The target is an acyl carrier protein from the Asgard group.

Target sequence: MSKLGRFNQLVCEVFKVNESDLSDSATPDDIEDWDSVTHMDLMALFEEEWALGLDVEEITEMTSIGLMKEILRKHGVDL

Starting antibody Fv, with its heavy (H:) and light (L:) chains each numbered sequentially: VH: EVKLVESGGDLVKPGGSLKLSCAASGFTFSDYDMSWVRQTPDKRLEWVATIRVPRGKTYYPDSVKGRFTISRDNAKNTLYLQIDSLKSEDTAIYFCARLGDFDVMDYWGQGTSVTVSS VL: DIVMTQSPATLSVTPGDRVSLSCRASQTVFIFLHWYQQKSHESPRLLIKFAVLLESGIPSRFSGSGSGSDFTLSINSVEPEDVGVYYCQNSWIIRTTFGGGTKLEIK

A model of the two together, with the target as the first chain:
């Protein structure tokens, strides 16, 4: 599975949405099950999946699907 | 400049009703979740209502649920709080607050005073 | 509900002192803890968000630390204009709660 495919899988599982619901512009306002609890669940899964250490600034900046991808790419995750 | 101005606070009797307003300017009001927070005479802060965008879903603590109604008019850049069945414990300064990401309250209004007294 | 406990209730200091204000949550709130300052006759102002991030326009003498359930607001050299009440807020869940406040005063 590609890293992008795995990313989409993790996001869809945690936020309880389909890949058709994921656009780079999607935010917590667009995704009902995206709150601080599910956000942190997702951050922990990203850290585990790709052996990352995300800091507070990075965790709080991941406020759209596009921003998540951008920050993960800065960590060397080839999305 | 983000600005929030509350109004509508008054002296009211128990069992009465009051509608508070919060006029917003300096930002795209329709893009932001909003809350009401009250400060009781002992200086404690208590969250009393949140309204989410874009769907307008609302949330209240048990202490005010069924008596308080948060609403907004995006065309008028105004947030409202309807307060029914007023009790003495509702005596407070009522602030509106703009919510940033994950409900941080990044801007507050000046407050409007509600006093419930027989 | 998540109970936020602040200590001390009042802190009397001399200008130039380094001070620390404590906020403890009854359960983990991870990083979803924010600090506000309320000066006399004013509304609260956001100082620190997400436990550690200084809000734009806030003096660098303010800092935050902690995560989980134990948090500290520090002022590395208190100035007279810092007099006021400091509140912490948890935003871990929709039912957000505030601490009881710490009053900072100059002796």
């Amino acid at each position: 599975m590609s890293k992008l495919g795995r990313f989409n899988q993790l996001v869809c599982e945690v936020f309880k949405v389909n890949e058709s619901d994921l656009s780079d512009s999607a935010t917590p306002d667009d995704i009902e099950d995206w709150d601080s609890v599910t956000h942190m669940d997702l951050m922990a899964l990203f850290e585990e999946e790709w052996a990352l250490g995300l800091d507070v600034e990075e965790i709080t900046e991941m406020t759209s699907i596009g921003l998540m991808k951008e920050i993960l790419r800065k960590h060397g995750v080839d999305l | 400049e983000v600005k929030l101005v509350e109004s509508g606070g008054d002296l009211v009797k128990p069992g009465g009703s009051l509608k508070l307003s919060c006029a917003a300017s300096g930002f795209t009001f329709s893009d932001y979740d909003m809350s009401w927070v009250r400060q009781t005479p002992d200086k404690r802060l208590e969250w009393v209502a949140t309204i989410r965008v874009p769907r307008g879903k609302t949330y209240y603590p048990d202490s005010v649920k069924g008596r308080f109604t948060i609403s907004r008019d995006n065309a008028k850049n105004t947030l409202y709080l309807q307060i029914d069945s007023l009790k003495s414990e509702d005596t407070a300064i009522y602030f509106c607050a703009r919510l940033g990401d994950f409900d941080v309250m990044d801007y507050w209004g000046q407050g409007t005073s509600v006093t419930v007294s027989s | 509900d998540i109970v936020m406990t602040q200590s001390p209730a009042t802190l009397s200091v001399t200008p130039g002192d380094r001070v620390s204000l404590s906020c403890r949550a009854s359960q983990t709130v991870f990083i979803f803890l924010h600090w506000y300052q309320q000066k006399s006759h004013e509304s609260p102002r956001l100082l620190i968000k997400f436990a550690v991030l200084l809000e734009s326009g806030i003096p660098s003498r303010f800092s935050g630390s902690g995560s989980g359930s134990d948090f500290t607001l520090s002022i590395n050299s208190v100035e007279p204009e810092d007099v006021g009440v400091y509140y912490c807020q948890n935003s871990w869940i929709i039912r957000t709660t505030f601490g009881g406040g710490t009053k900072l005063e100059i002796k």

All complexes described here are modeled, and every binding outcome is a prediction drawn from those models, not a measurement.

The first trial, H:p.Asp33Trp in CDR-H1, scores far below the starting design. The original aspartate sits close to target Asp29, pairing two negative charges, while tryptophan lies against that residue and hydrogen bonds to it. That looks like a good exchange, so the contacts do not explain the loss. The large ring may be hard to accommodate among the neighboring loops.

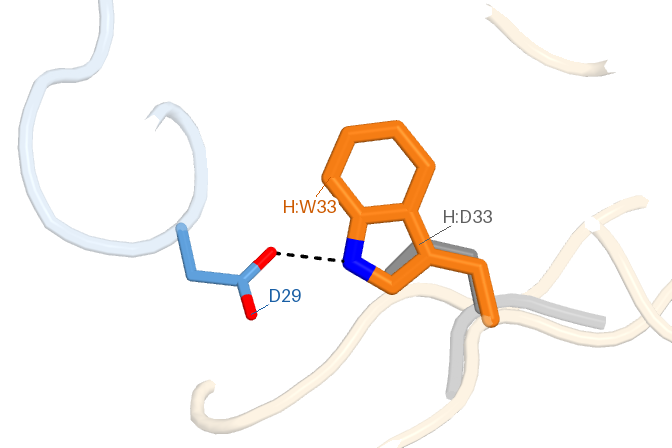
H:p.Asp33Trp beside target Asp29, with the old side chain in gray, the new one in orange and the target in blue. Each close-up shows one of several predicted models, with close polar atoms joined by dashes; a bond that most other predictions lack is treated as absent in the text.

Trial 2 combines L:p.Phe32Leu in CDR-L1 with L:p.Trp92Met in CDR-L3, and is predicted to impair binding. Both original rings cover target Ser36 and Met40, and the tryptophan also reaches Val37 and makes a backbone hydrogen bond to Ser36. Afterward, the leucine keeps only Met40 and the methionine only Val37. L:Ile31 picks up Met40, but H:Asp101 leaves target Thr63. Reduced coverage of Ser36 may be the cost, though neither substitution can be blamed alone.

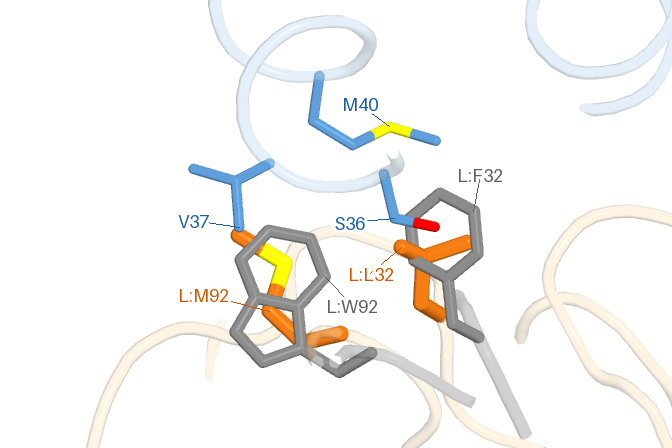
L:p.Phe32Leu and L:p.Trp92Met with target Ser36, Val37 and Met40.

In trial 3, H:p.Arg55His comes out far behind in the prediction. This CDR-H2 arginine hydrogen bonds to the backbone of target Asp29, whereas histidine makes no lasting contact. A shorter, mostly uncharged side chain probably lacks both the reach for that bond and the attraction to this acidic stretch.

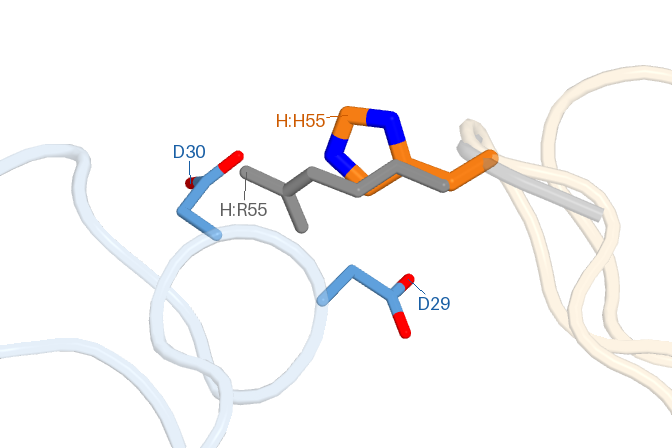
H:p.Arg55His near target Asp29 and Asp30.

Trial 4 brings L:p.Leu53Phe to CDR-L2, and the variant is much less likely to bind, by the model. Leucine rests against target Val56 and Glu57. With phenylalanine, the complex cannot be placed reliably, so there are no new contacts to interpret. A rigid ring may fit poorly where a compact, branched side chain meets the helix.

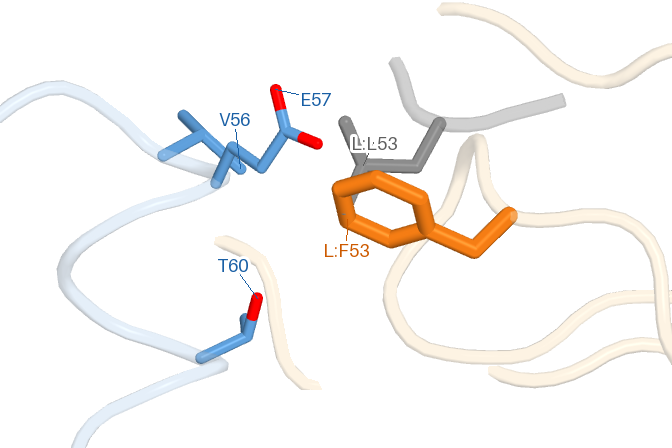
L:p.Leu53Phe with target Val56, Glu57 and Thr60.

The pair in trial 5, H:p.Phe102Leu and L:p.Leu53Lys, is predicted to be strongly deleterious. It removes the CDR-H3 ring that lies against target Ser36 and His39, and puts a charge where leucine met Val56 and Glu57. Lysine might seem a natural partner for that glutamate, but no dependable binding arrangement emerges. Either substitution, or both, could be responsible.

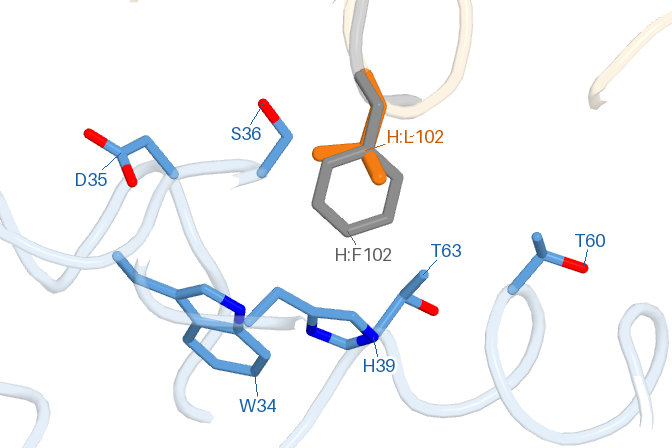
H:p.Phe102Leu, with the variant overlaid on the earlier pose, among target Trp34, Asp35, Ser36, His39, Thr60 and Thr63.

Trial 6, L:p.Phe30Glu in CDR-L1, is predicted to improve binding. The phenylalanine has no consistent contact with the target, and the glutamate only grazes target Met40, which hardly accounts for the gain. One possibility is that a polar side chain suits this edge of the interface better than an unused hydrophobic ring. This variant becomes the current lead.

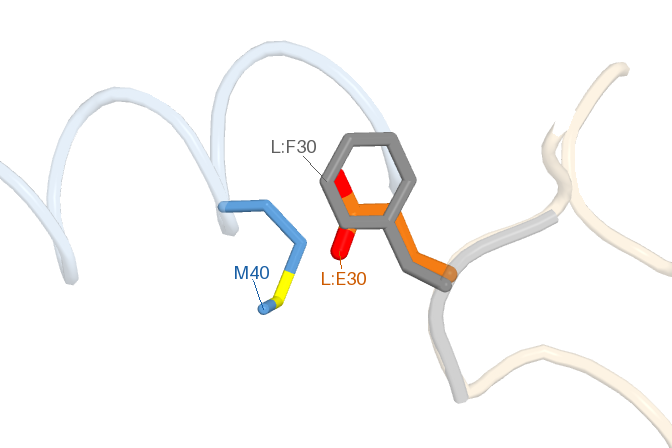
L:p.Phe30Glu near target Met40.

In trial 7, H:p.Asp101Gln together with L:p.Trp92Leu is predicted to be neutral. Glutamine in CDR-H3 touches target Thr63 just as aspartate does. Leucine retains target Val37 but gives up the tryptophan's contacts with Ser36 and Met40, while L:Glu30 settles against Met40. The tryptophan seems replaceable in this setting, although a gain at one position could hide a loss at the other. Neither substitution is kept.

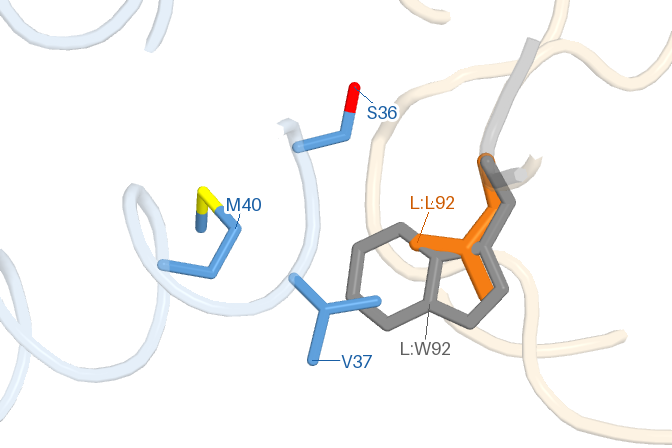
L:p.Trp92Leu with target Ser36, Val37 and Met40.

Trial 8 makes H:p.Asp101Pro on its own and scores above the current lead. Both side chains lie against target Thr63, so no new partner explains the result. Proline restricts the backbone and may hold CDR-H3 in a useful shape next to H:Phe102. It also removes a negative charge facing an acidic protein. The proline joins L:Glu30 in the current lead.

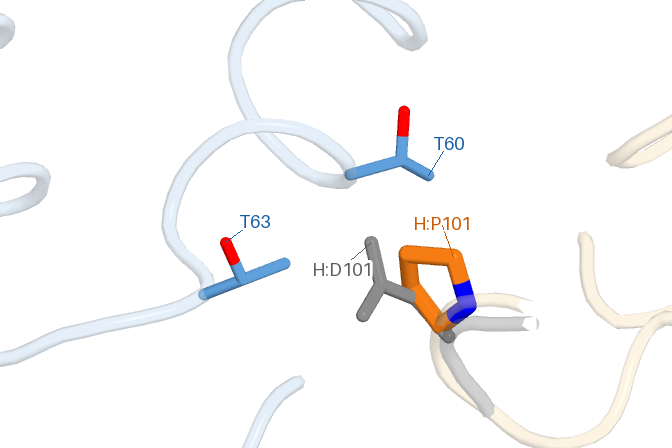
H:p.Asp101Pro near target Thr60 and Thr63.

With L:p.Phe50Ser in CDR-L2, trial 9 comes out well behind the current lead in the prediction. Phenylalanine presses against target Thr60. Serine still touches that threonine and adds a hydrogen bond to it, while L:Ile31 gains target Ile59 and L:Leu53 gains Thr60. These additions apparently cannot replace a broad aromatic surface, perhaps because a hydrogen bond that water could also supply is worth little.

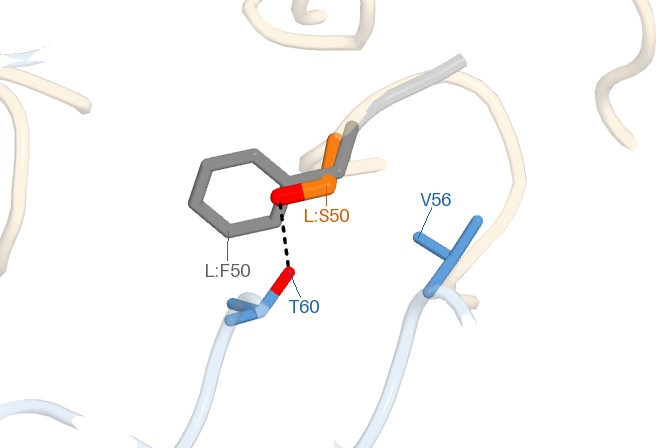
L:p.Phe50Ser with target Val56 and Thr60.

Trial 10 joins H:p.Phe102Gln to L:p.Ser91Tyr in CDR-L3, and is predicted to impair binding severely. In the current lead, the phenylalanine covers target Ser36 and His39, and the serine makes a backbone hydrogen bond to Ser36. In the variant, the pose shifts: glutamine hydrogen bonds to target Thr60 instead, and tyrosine finds no stable partner.

New contacts appear, including a salt bridge from H:Arg55 to target Asp30 and a hydrogen bond from H:Tyr59 to target Asp29. However, H:Lys57 loses its salt bridge to target Glu32, and H:Pro101 leaves Thr63. The fit around Ser36 seems to matter more than the polar additions, though the two substitutions cannot be separated.

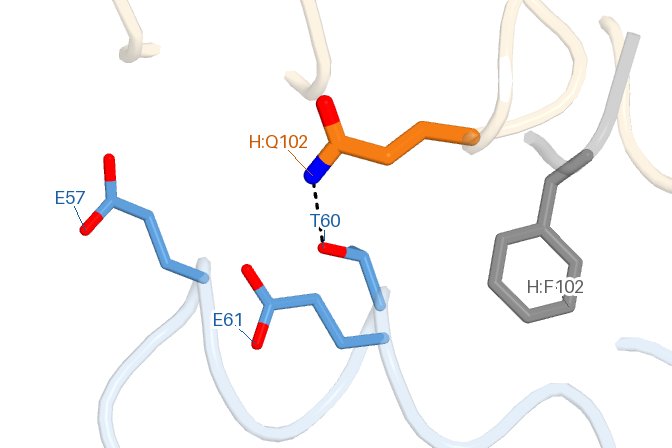
H:p.Phe102Gln, with the old binder overlaid on the new pose, near target Glu57, Thr60 and Glu61.

Trial 11, L:p.Phe32Tyr with L:p.Ser91His, leaves the antibody far less likely to bind, by the model. The original residues both meet target Ser36, and the phenylalanine also touches Met40. The variant yields no trustworthy pose. Adding a hydroxyl to one and a ring to the other may crowd this shared site.

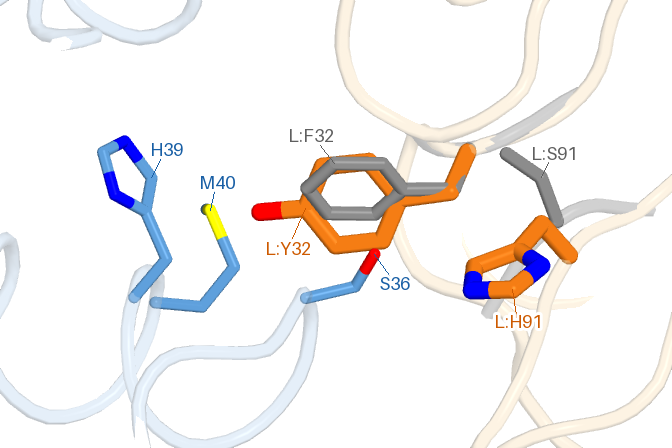
L:p.Phe32Tyr and L:p.Ser91His, overlaid on the earlier pose, with target Ser36, His39 and Met40.

Trial 12 pairs L:p.Phe32Tyr with L:p.Ser91Tyr and scores far below the current lead. Again the model cannot settle on a complex, so the original contacts with target Ser36 and Met40 have no reliable counterpart. Every variant with a ring at L:91 has fared badly, suggesting limited room, but each also carries another substitution.

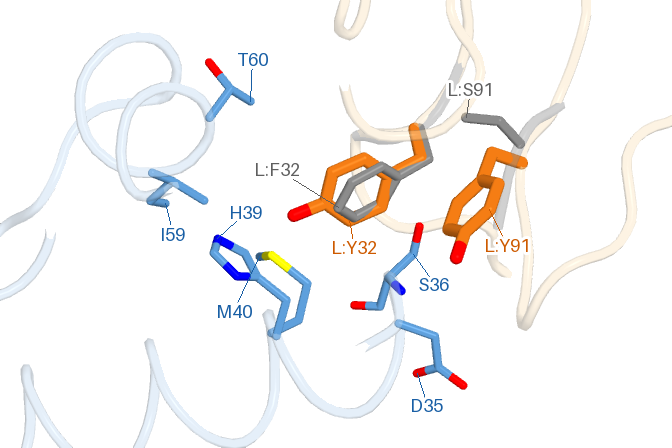
L:p.Phe32Tyr and L:p.Ser91Tyr, overlaid on the earlier pose, with target Asp35, Ser36, His39, Met40, Ile59 and Thr60.

In trial 13, H:p.Asp33Leu is predicted to be deleterious. Leucine removes the like-charge pairing with target Asp29 but only brushes that residue, which H:Val53 now contacts. Two larger, hydrophobic replacements have now lost to aspartate. Its small size or polarity may support the antibody's own loops in a way that target contacts do not reveal.

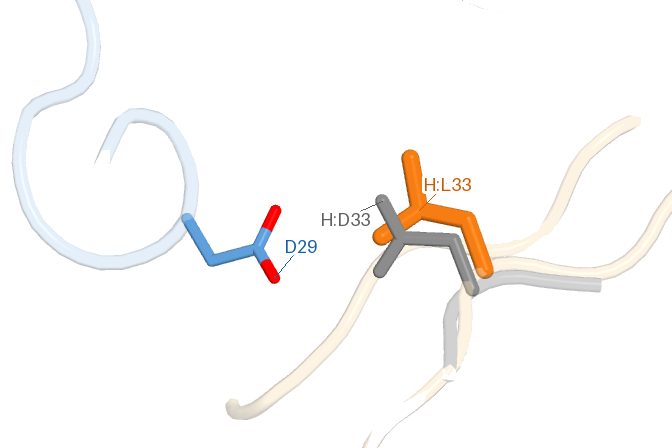
H:p.Asp33Leu beside target Asp29.

Trial 14, L:p.Trp92Phe, comes out about level with the current lead in the prediction. The smaller ring keeps target Ser36 and Val37 and lets go of Met40, which L:Glu30 now contacts more fully. As with leucine in trial 7, that neighbor may make up for the missing surface. The tryptophan stays.

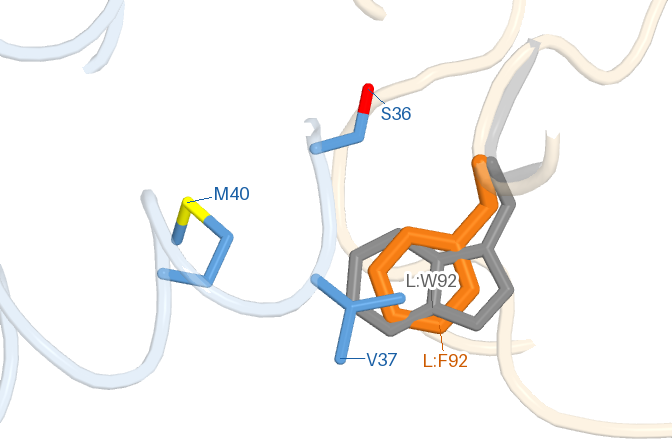
L:p.Trp92Phe with target Ser36, Val37 and Met40.

Trial 15 combines H:p.Pro54Ala in CDR-H2 with L:p.Ile31Val in CDR-L1, and is predicted to impair binding substantially. Proline only skims target Asp29, while alanine, which has a free amide hydrogen, forms a backbone-to-backbone hydrogen bond with it. Valine keeps the isoleucine's contact with target Val56, but L:Leu53 loses its own. A more flexible CDR-H2, looser packing around Val56, or both could outweigh the new bond.

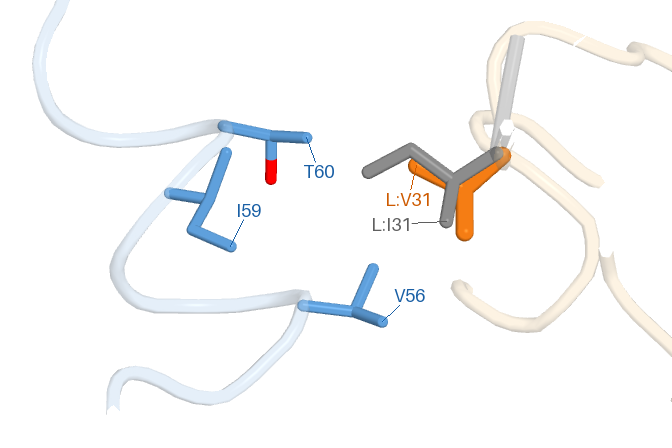
L:p.Ile31Val with target Val56, Ile59 and Thr60.

L:p.Leu53Trp, in trial 16, scores far below the current lead. Leucine touches both target Val56 and Glu57, but tryptophan reaches only Glu57. Taken with the phenylalanine result and the pair containing lysine, this suggests that the position needs a modest aliphatic side chain able to sit against Val56.

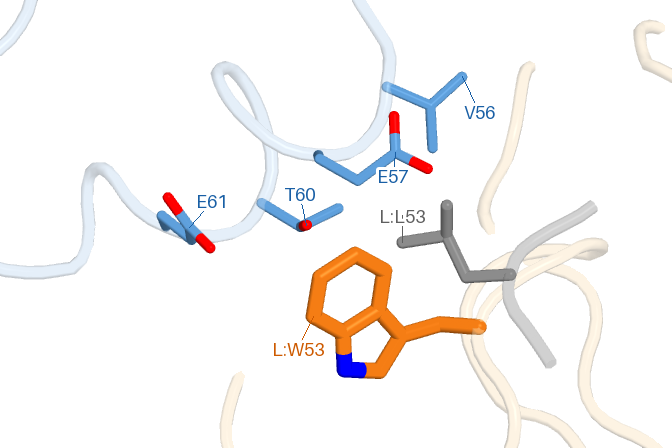
L:p.Leu53Trp with target Val56, Glu57, Thr60 and Glu61.

Trial 17 makes L:p.Ser91Thr and L:p.Ile93Thr, both in CDR-L3, and comes out ahead in the prediction. L:Thr91 preserves the backbone hydrogen bond to target Ser36, and neither residue at L:93 keeps in contact with the target. L:Glu30 closes against Met40, but it also does so in neutral trials, so the contacts leave the gain unexplained. A small branched residue may steady the loop, or shedding an unused hydrophobic side chain may help. Both substitutions are kept, with no way to divide the credit.

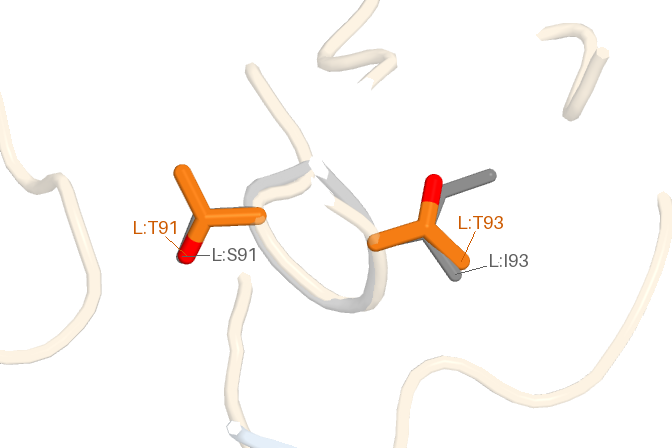
L:p.Ser91Thr and L:p.Ile93Thr, with no target residue near enough to be drawn.

This variant is the best design overall, carrying H:p.Asp101Pro, L:p.Phe30Glu, L:p.Ser91Thr and L:p.Ile93Thr. It scores far above the starting antibody in the prediction, and its interface is modeled with confidence.

Final sequence: VH: EVKLVESGGDLVKPGGSLKLSCAASGFTFSDYDMSWVRQTPDKRLEWVATIRVPRGKTYYPDSVKGRFTISRDNAKNTLYLQIDSLKSEDTAIYFCARLGPFDVMDYWGQGTSVTVSS VL: DIVMTQSPATLSVTPGDRVSLSCRASQTVEIFLHWYQQKSHESPRLLIKFAVLLESGIPSRFSGSGSGSDFTLSINSVEPEDVGVYYCQNTWTIRTTFGGGTKLEIK

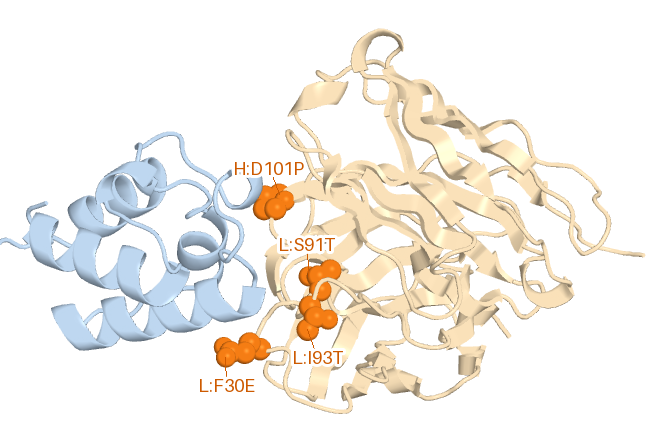
The whole final complex, with the target in pale blue, the binder in pale orange and the side chains that differ from the start as orange spheres.

Against this target, the predictions favor aromatic coverage of the patch formed by Ser36, Val37, His39 and Met40. H:Phe102 and L:Phe32 supply it, and every variant that changes either fares worse, though always alongside a second substitution. L:92 is more forgiving, accepting phenylalanine as well as tryptophan. At L:91, the predictions favor a small residue that preserves the backbone hydrogen bond to target Ser36.

Along the target helix bearing Val56, Glu57 and Thr60, they favor closely fitted hydrophobic side chains: aliphatic L:Ile31, L:Val52 and L:Leu53 around Val56, and the ring of L:Phe50 over Thr60. The acidic stretch is met by long, basic residues, with H:Arg55 reaching the backbone of target Asp29 and H:Lys57 pairing with Glu32, although the lysine is never varied. Proline is preferred at H:101, against target Thr63, and glutamate over phenylalanine at the peripheral L:30.

The predictions argue against rings at L:53 and probably L:91, shortening H:Arg55, and replacing H:Asp33 with something hydrophobic merely because it faces a like charge. They also discourage giving up a well-fitted side chain for a new hydrogen bond. The changes they reward leave the main contacts in place and refine the loops around them.